# Editing a minibinder against a cyanobacterial thermonuclease family protein

Target, a thermonuclease family protein from Cyanobacteriota (possibly a single domain of it): MSGLILGCILLLGGCQTATVPPGKPVVVSRVTSGQTLEVLPANGQSALAERVRLLGIEAPNWQQTPWSHDAKAALEALVGSEKRVVLEPDLQPPLELEDGLSLQLAYVWQNGVLLNERLVEAGLALAVSRSPNIKYEQRLLRAQEKARLMGVGIWNPSNPMRQTPEEFRQQSRA

Starting binder, 77 residues: SEEEEKEEVLSAIEKLVEESGLSESEAKEMLERARKLANGLFTLGPKPGENNKEFRKRVINFLKDELEEFKAEVEAR

Structure prediction before any mutation:
Amino acid sequence: MSGLILGCILLLGGCQTATVPPGKPVVVSRVTSGQTLEVLPANGQSALAERVRLLGIEAPNWQQTPWSHDAKAALEALVGSEKRVVLEPDLQPPLELEDGLSLQLAYVWQNGVLLNERLVEAGLALAVSRSPNIKYEQRLLRAQEKARLMGVGIWNPSNPMRQTPEEFRQQSRA
Amino acid sequence: SEEEEKEEVLSAIEKLVEESGLSESEAKEMLERARKLANGLFTLGPKPGENNKEFRKRVINFLKDELEEFKAEVEAR
């Protein structure tokens, strides 16, 4: 064992532990939708916001009201006044956008809570599986099953969201 | 009966919750969640090809997994 006792030690124990997975701490400057954030470096060294897309979920399209508004508001509430979160990447690296900004693809953690999962569990986003970014696929699918069983948000039998966001985008072009 | 079977499943989960170390208010919250989930699962019933024994085991395992997730959630509060 080297003199660096905690060198390359990876966190074990998965999603049921209180430990925070390794990742990049950031400060949320704005919630832009139920699946997107703008963030700043935690160290305060830059005012240039970076965009984050929450992995493994698909929030309502901005035109799918009221579900889109509800999803954005819930993510705002989950981020709360603390605004500090941890971005955990999966296998796909950040994307470079045309405006020079980076789009980070991440699972977003706050205080041991996976915010991606909380949105799905509340019926505010769909769970989606898109290889290779499937680290929490089973966890997100379970969260969606619970939301359906509880009849919340998108799954509310009195006012369900009848089209997936993808279906909505395709139909709105016709 | 379906209601009798559901209450047997919930009673089994209640014993696990009592042994879990949760506070009284946390245990009450967990059991309310368990009842809502059980109601949903029993409303849907067994999957095609699933006998009643397999269905009950699936419901119990679903609720056990929920208890473990709830314990982690409470610890994070």

The site is a helical stretch of the target, with charged Arg142, Glu145, Lys146 and Arg148 followed by hydrophobic Leu149 and Met150. From helix 2, the starting binder lays Lys36, Leu37 and Leu41 against the hydrophobic end. From helix 3, its Phe62 spans much of the site, while its Glu66 and Glu69 form salt bridges with the target's Arg142 and Lys146.

Every structure and outcome here is a computed prediction, with no measurement behind it. Each round edits the best design so far, called the reference, and is compared with it.

## 1. Lys36 and Glu73

With isoleucine in place of Lys36 and tyrosine in place of Glu73, predicted recognition of the target is poorer than in the reference. Lys36, on helix 2, rests against the target's Met150, while Glu73, on helix 3, has no stable partner. The variant cannot be placed reliably on the target, and neither edit can be blamed individually. Both are dropped.

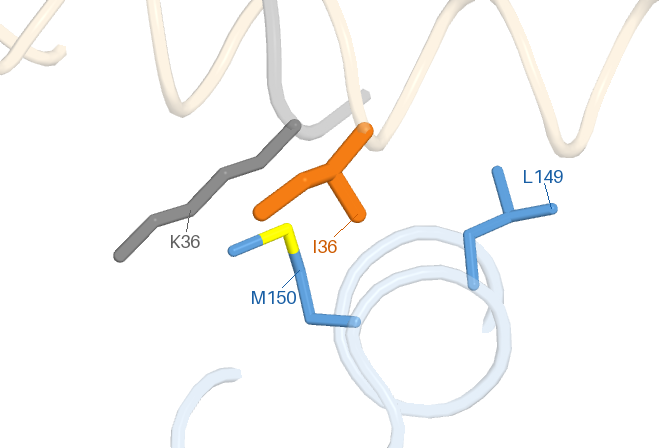
Isoleucine in place of Lys36 beside the target's Leu149 and Met150, with the old side chain gray, the new one orange and target residues blue. Throughout, dashed lines are the polar contacts of just the one model drawn; some don't hold up in repeat predictions, and the text doesn't count them.

## 2. Glu66

With phenylalanine in place of Glu66, predicted binding falls sharply. In the reference, this helix 3 glutamate pairs with the target's Arg142 and Lys146, although it also sits near the like-charged Glu121. The variant has no dependable binding position. An uncharged ring cannot form salt bridges, which probably matter more than any repulsion it relieves. Glu66 stays.

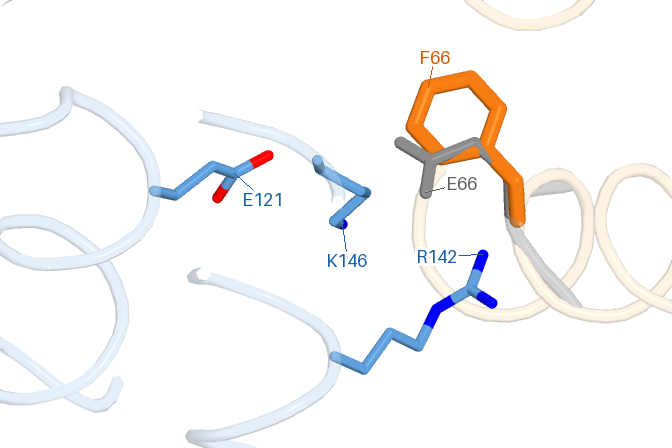
Phenylalanine in place of Glu66, overlaid on the earlier pose, with the target's Glu121, Arg142 and Lys146.

## 3. Leu44

Swap in tyrosine in place of Leu44 and the design ends up a stronger binder in the prediction. Leu44, on helix 2, only grazes the target's Leu149. Tyrosine packs against it, and the binder shifts on the target. The longer aromatic side chain seems to close a gap that leucine leaves open. This variant becomes the reference.

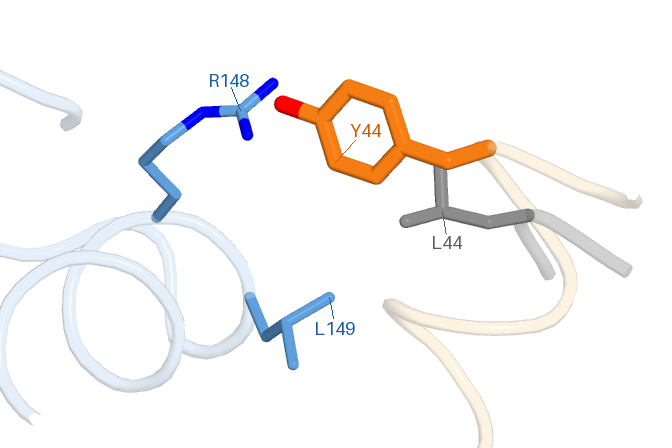
Tyrosine in place of Leu44, with the target's Arg148 and Leu149.

## 4. Leu41

For phenylalanine in place of Leu41, computed binding is higher. Both side chains reach from helix 2 to the target's Leu149, so the partner is unchanged. The broader ring may cover that hydrophobic surface more fully. Phe41 joins Tyr44 in the reference.

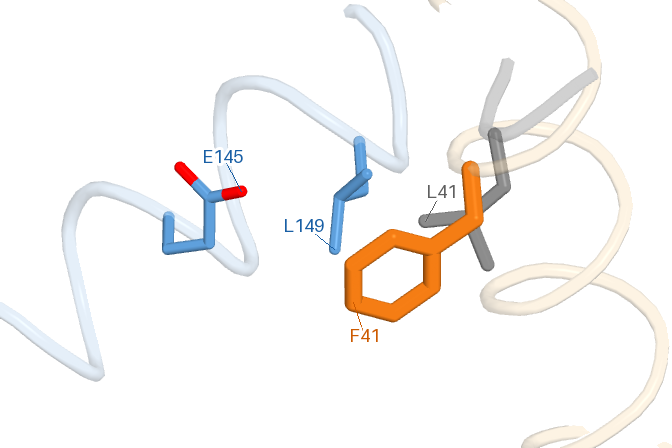
Phenylalanine in place of Leu41, with the target's Glu145 and Leu149.

## 5. Phe41

Predicted binding with tyrosine in place of Phe41 trails that of the reference. The ring still lies on the target's Leu149, so the contacts do not explain the drop. One possibility is that the added hydroxyl gives up water without finding a hydrogen-bond partner. Phe41 is retained.

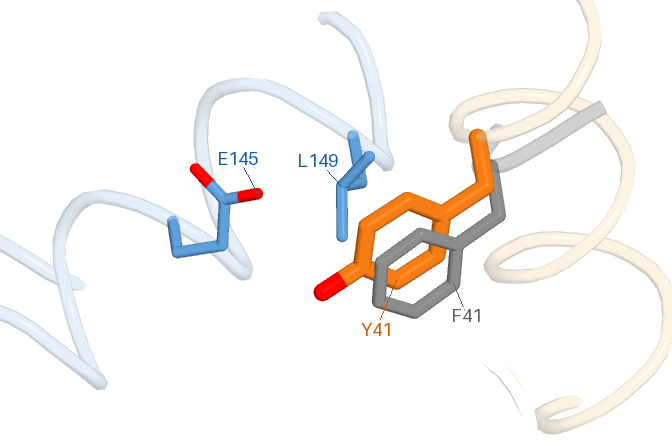
Tyrosine in place of Phe41, with the target's Glu145 and Leu149.

## 6. Glu5

In the variant with leucine in place of Glu5, predicted recognition is about equal to that of the reference. Neither side chain at this helix 1 position makes lasting contact with the target, so the added hydrophobic surface presumably has nothing to cover. The edit is not kept.

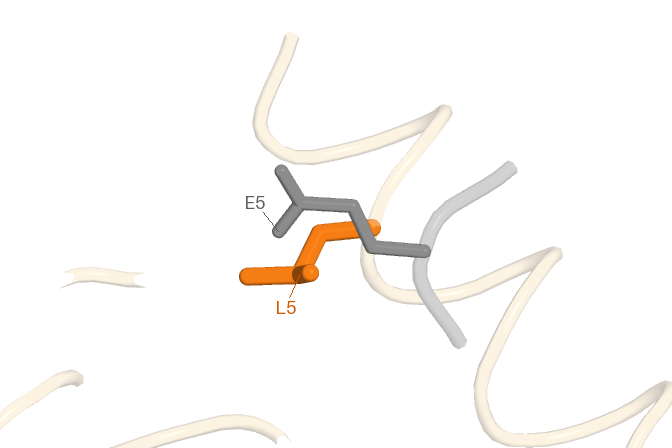
Leucine in place of Glu5, with no target residue near enough to draw.

## 7. Phe62 and Asp65

With tyrosine in place of Phe62 and phenylalanine in place of Asp65, modelled binding falls. Phe62, on helix 3, packs against the target's Arg142, Glu145, Lys146 and Leu149 and has a backbone hydrogen bond with Arg142. Tyr62 loses that bond and the Lys146 contact. Phe65 settles against Arg142, which Asp65 only brushes.

Elsewhere, the binder's Leu37 and Glu69 lose their hold on the target's Lys146, Glu69 stops packing on Arg142, and the binder's Arg33 approaches the like-charged Lys146. These losses appear to outweigh the new packing, though the two edits cannot be separated. Neither is kept.

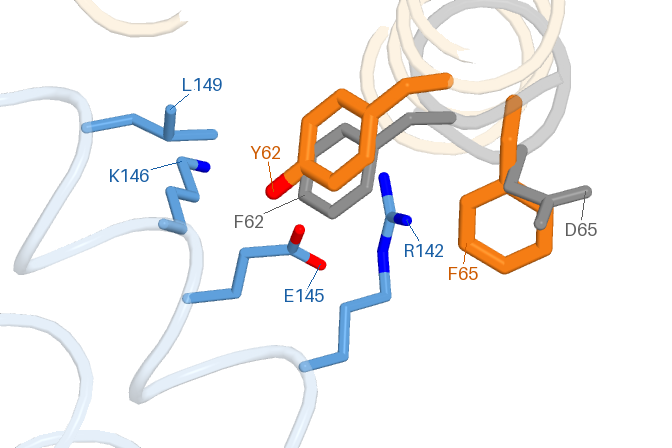
Tyrosine in place of Phe62 and phenylalanine in place of Asp65, with the target's Arg142, Glu145, Lys146 and Leu149.

## 8. Leu37

Put phenylalanine in place of Leu37 and the result is predicted to be a weaker binder. Both residues pack from helix 2 against the target's Lys146, Leu149 and Met150, so no lost contact accounts for this. The space may suit a compact leucine better than a rigid ring. Leu37 stays.

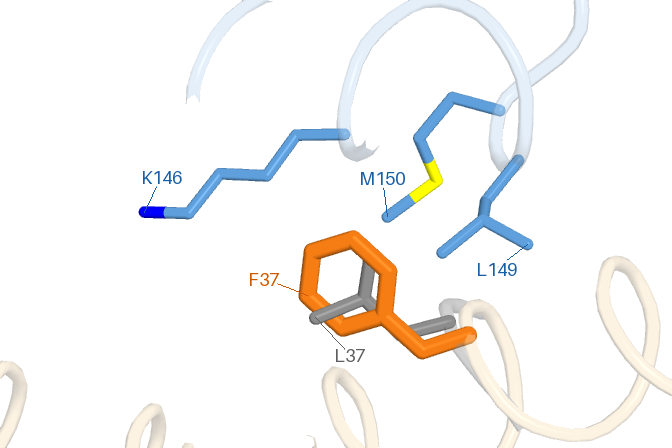
Phenylalanine in place of Leu37, with the target's Lys146, Leu149 and Met150.

## 9. Arg58

For glutamate in place of Arg58, predicted binding is much lower. Arg58, on helix 3, only lightly touches the target's Glu145, and glutamate makes no stable contact. The binder shifts, and its Phe62 loses the backbone hydrogen bond with the target's Arg142. Reversing the charge near Glu145 plausibly turns attraction into repulsion, which can act even without close packing. Arg58 is retained.

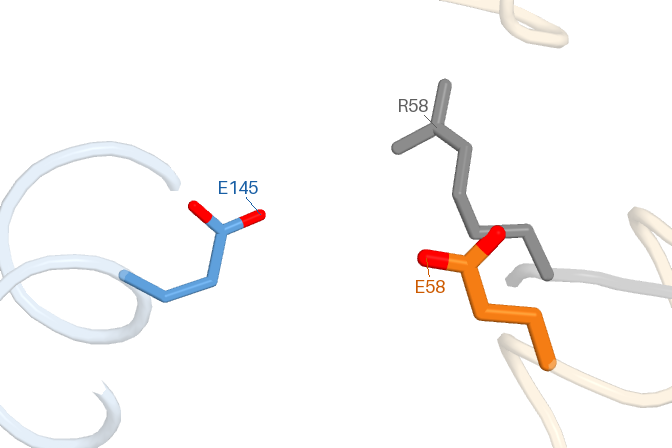
Glutamate in place of Arg58, with the target's Glu145.

## 10. Ala72

Computed binding with proline in place of Ala72 resembles that of the reference. Alanine's faint contact with the target's Gln16 disappears. Proline tends to disrupt helices, but this position is late in helix 3, where a distortion may matter little to the interface. The reference is unchanged.

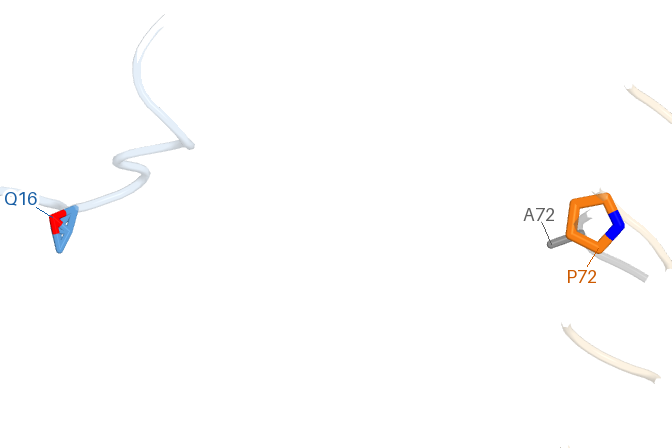
Proline in place of Ala72, with the target's Gln16.

## 11. Phe41

In the variant with arginine in place of Phe41, predicted recognition is far poorer than in the reference. Phenylalanine covers the target's Leu149, whereas the arginine variant finds no reliable pose. Together with the leucine and tyrosine results, this suggests that the position prefers a large, wholly nonpolar side chain. Phe41 stays.

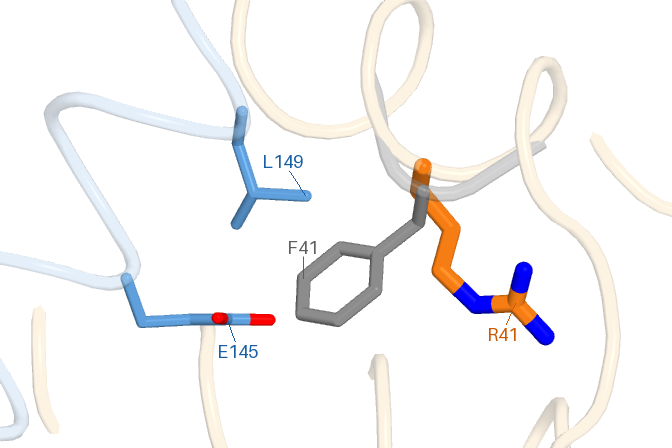
Arginine in place of Phe41, overlaid on the earlier pose, with the target's Glu145 and Leu149.

## 12. Phe62 and Glu66

With leucine in place of Phe62 and asparagine in place of Glu66, predicted binding falls steeply. The edits remove both the ring that spans the site and a charge that pairs with the target's Arg142 and Lys146. No trustworthy complex emerges. Either loss could be responsible, and both edits are discarded.

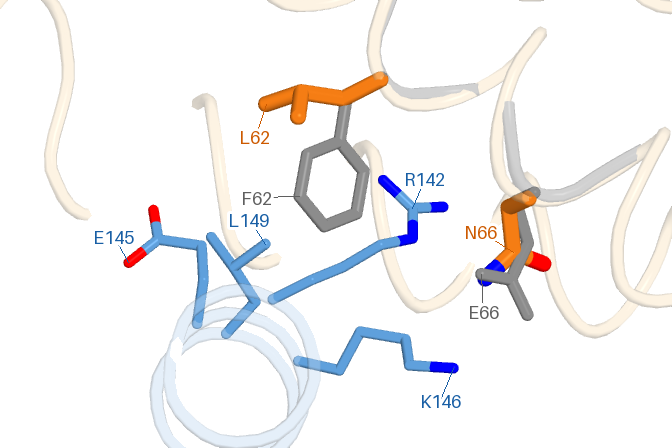
Leucine in place of Phe62 and asparagine in place of Glu66, overlaid on the earlier pose, with the target's Arg142, Glu145, Lys146 and Leu149.

## 13. Asp65 and Glu69

Swap in glutamate in place of Asp65 and leucine in place of Glu69, and the design is expected to bind more strongly. On helix 3, Glu65 packs against the target's Arg142 and forms a salt bridge with it, where the shorter aspartate hardly reaches. Leu69 gives up the salt bridges to Arg142 and Lys146 but still packs on Arg142.

The binder's Glu66 also regains packing on the target's Lys146, while its Arg33 comes near that like charge. The target's Arg142 may be well served by an acid for its charged tip and a leucine alongside it, but the credit belongs to the pair. Both edits enter the reference.

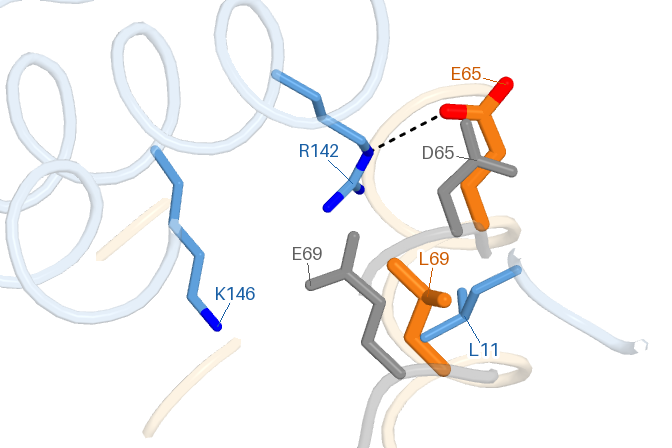
Glutamate in place of Asp65 and leucine in place of Glu69, with the target's Leu11, Arg142 and Lys146.

## 14. Ala12

For glutamate in place of Ala12, predicted binding is essentially steady. This helix 1 position has no persistent target contact before or after, so the new charge is probably too distant to matter. The edit is not carried forward.

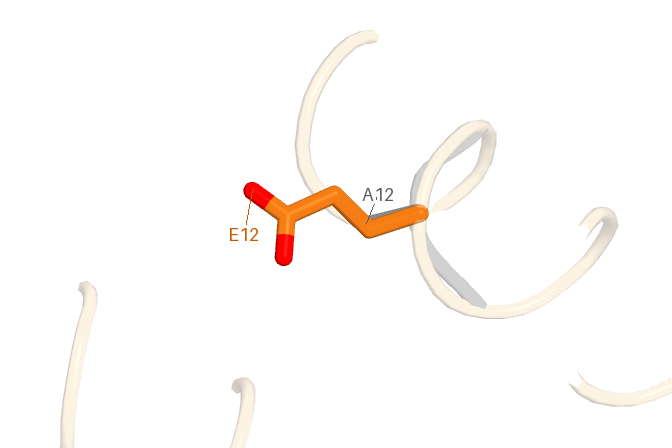
Glutamate in place of Ala12, with the old binder overlaid on the new pose and no target residue near enough to draw.

## 15. Lys47

Modelled binding with arginine in place of Lys47 is much like that of the reference. The edit preserves a positive charge in the loop after helix 2, and neither residue engages the target consistently. Lys47 stays.

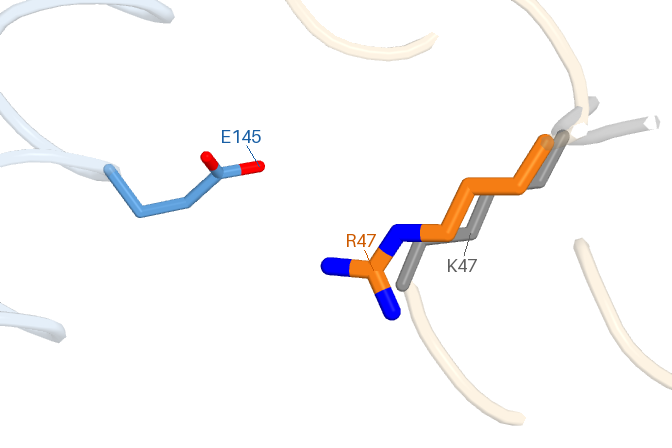
Arginine in place of Lys47, with the target's Glu145.

## 16. Leu37

In the variant with tryptophan in place of Leu37, predicted recognition is far poorer than in the reference. Leucine fits against the target's Lys146, Leu149 and Met150, but with tryptophan the binder cannot be positioned with confidence. Phenylalanine is also unfavorable here and the larger ring more so, which points to limited room. Leu37 is retained.

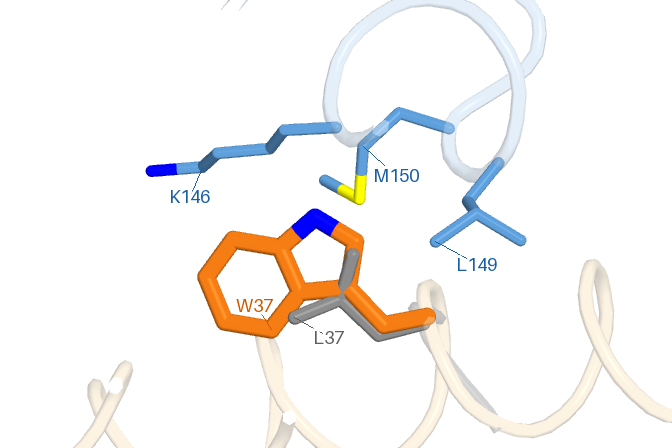
Tryptophan in place of Leu37, overlaid on the earlier pose, with the target's Lys146, Leu149 and Met150.

## 17. Phe62

With arginine in place of Phe62, computed binding falls a long way. The ring's broad contact across the site gives way to an uncertain pose. Arginine would bring a positive charge near the target's Arg142 and Lys146 and offer Leu149 a poorer partner, and either could contribute. This single edit shows that position 62 matters in its own right, and Phe62 stays.

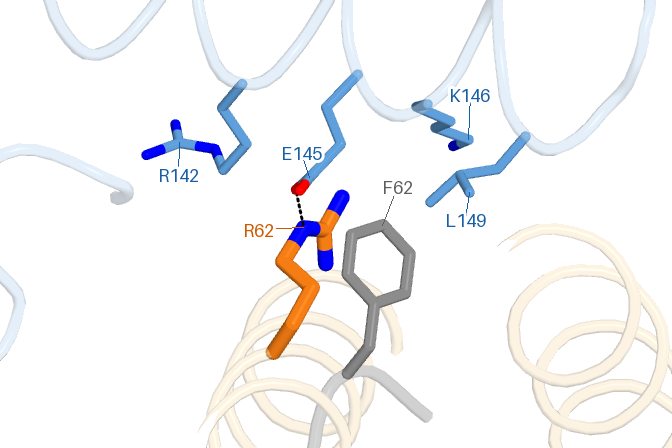
Arginine in place of Phe62, with the target's Arg142, Glu145, Lys146 and Leu149.

## 18. Asn51 and Asn52

Put serine in place of Asn51 and proline in place of Asn52, and the design is predicted to bind about as well as the reference. The positions lie where the loop enters helix 3, and neither holds a target contact before or after. Proline is often tolerated at the start of a helix. Neither edit is kept.

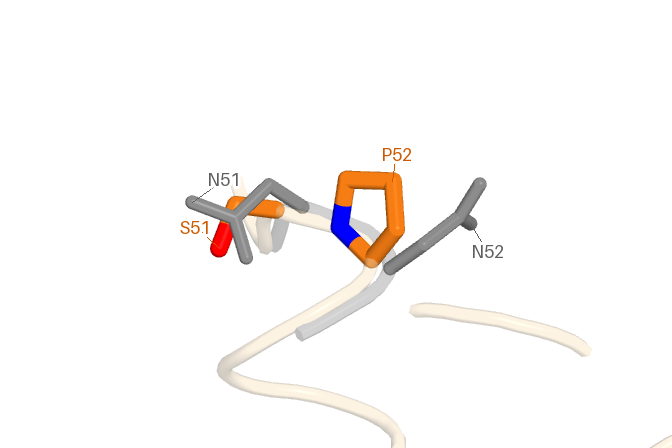
Serine in place of Asn51 and proline in place of Asn52, with no target residue near enough to draw.

## The final design

The best design comes from round 13 and carries Phe41, Tyr44, Glu65 and Leu69. It is predicted to bind far better than the starting binder, with a confidently modelled interface.

Final sequence: SEEEEKEEVLSAIEKLVEESGLSESEAKEMLERARKLANGFFTYGPKPGENNKEFRKRVINFLKEELELFKAEVEAR

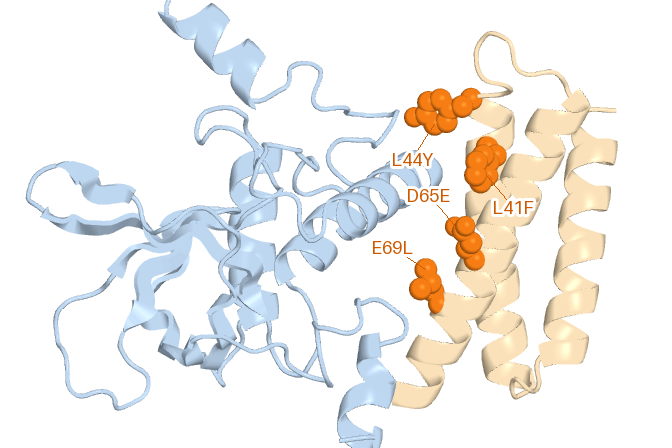
The final complex, with the target pale blue, the binder pale orange and the side chains that differ from the start as orange spheres.

## What this target wants

At the hydrophobic end of the site, the predictions favor nonpolar side chains sized to their positions: leucine at binder position 37 and phenylalanine at 41. They also favor tyrosine at 44, which first packs on the target's Leu149 and lies against Arg148 in the final model. The binder's Lys36 covers Met150, though it is never tested alone.

Across the middle and the basic end, the predictions favor phenylalanine at binder position 62, glutamate at 66 to pair with the target's Arg142 and Lys146, and the combination of Glu65 and Leu69 on Arg142. The binder's Arg58 is worth keeping near the target's Glu145, despite their light contact.

The changes predicted to be best avoided are aromatic bulk at binder position 37, a hydroxyl or positive charge at 41, an acid at 58, arginine at 62 and loss of the acid at 66. The edits tried at positions 5, 12, 47, 51, 52 and 72, away from the main interface, make little predicted difference.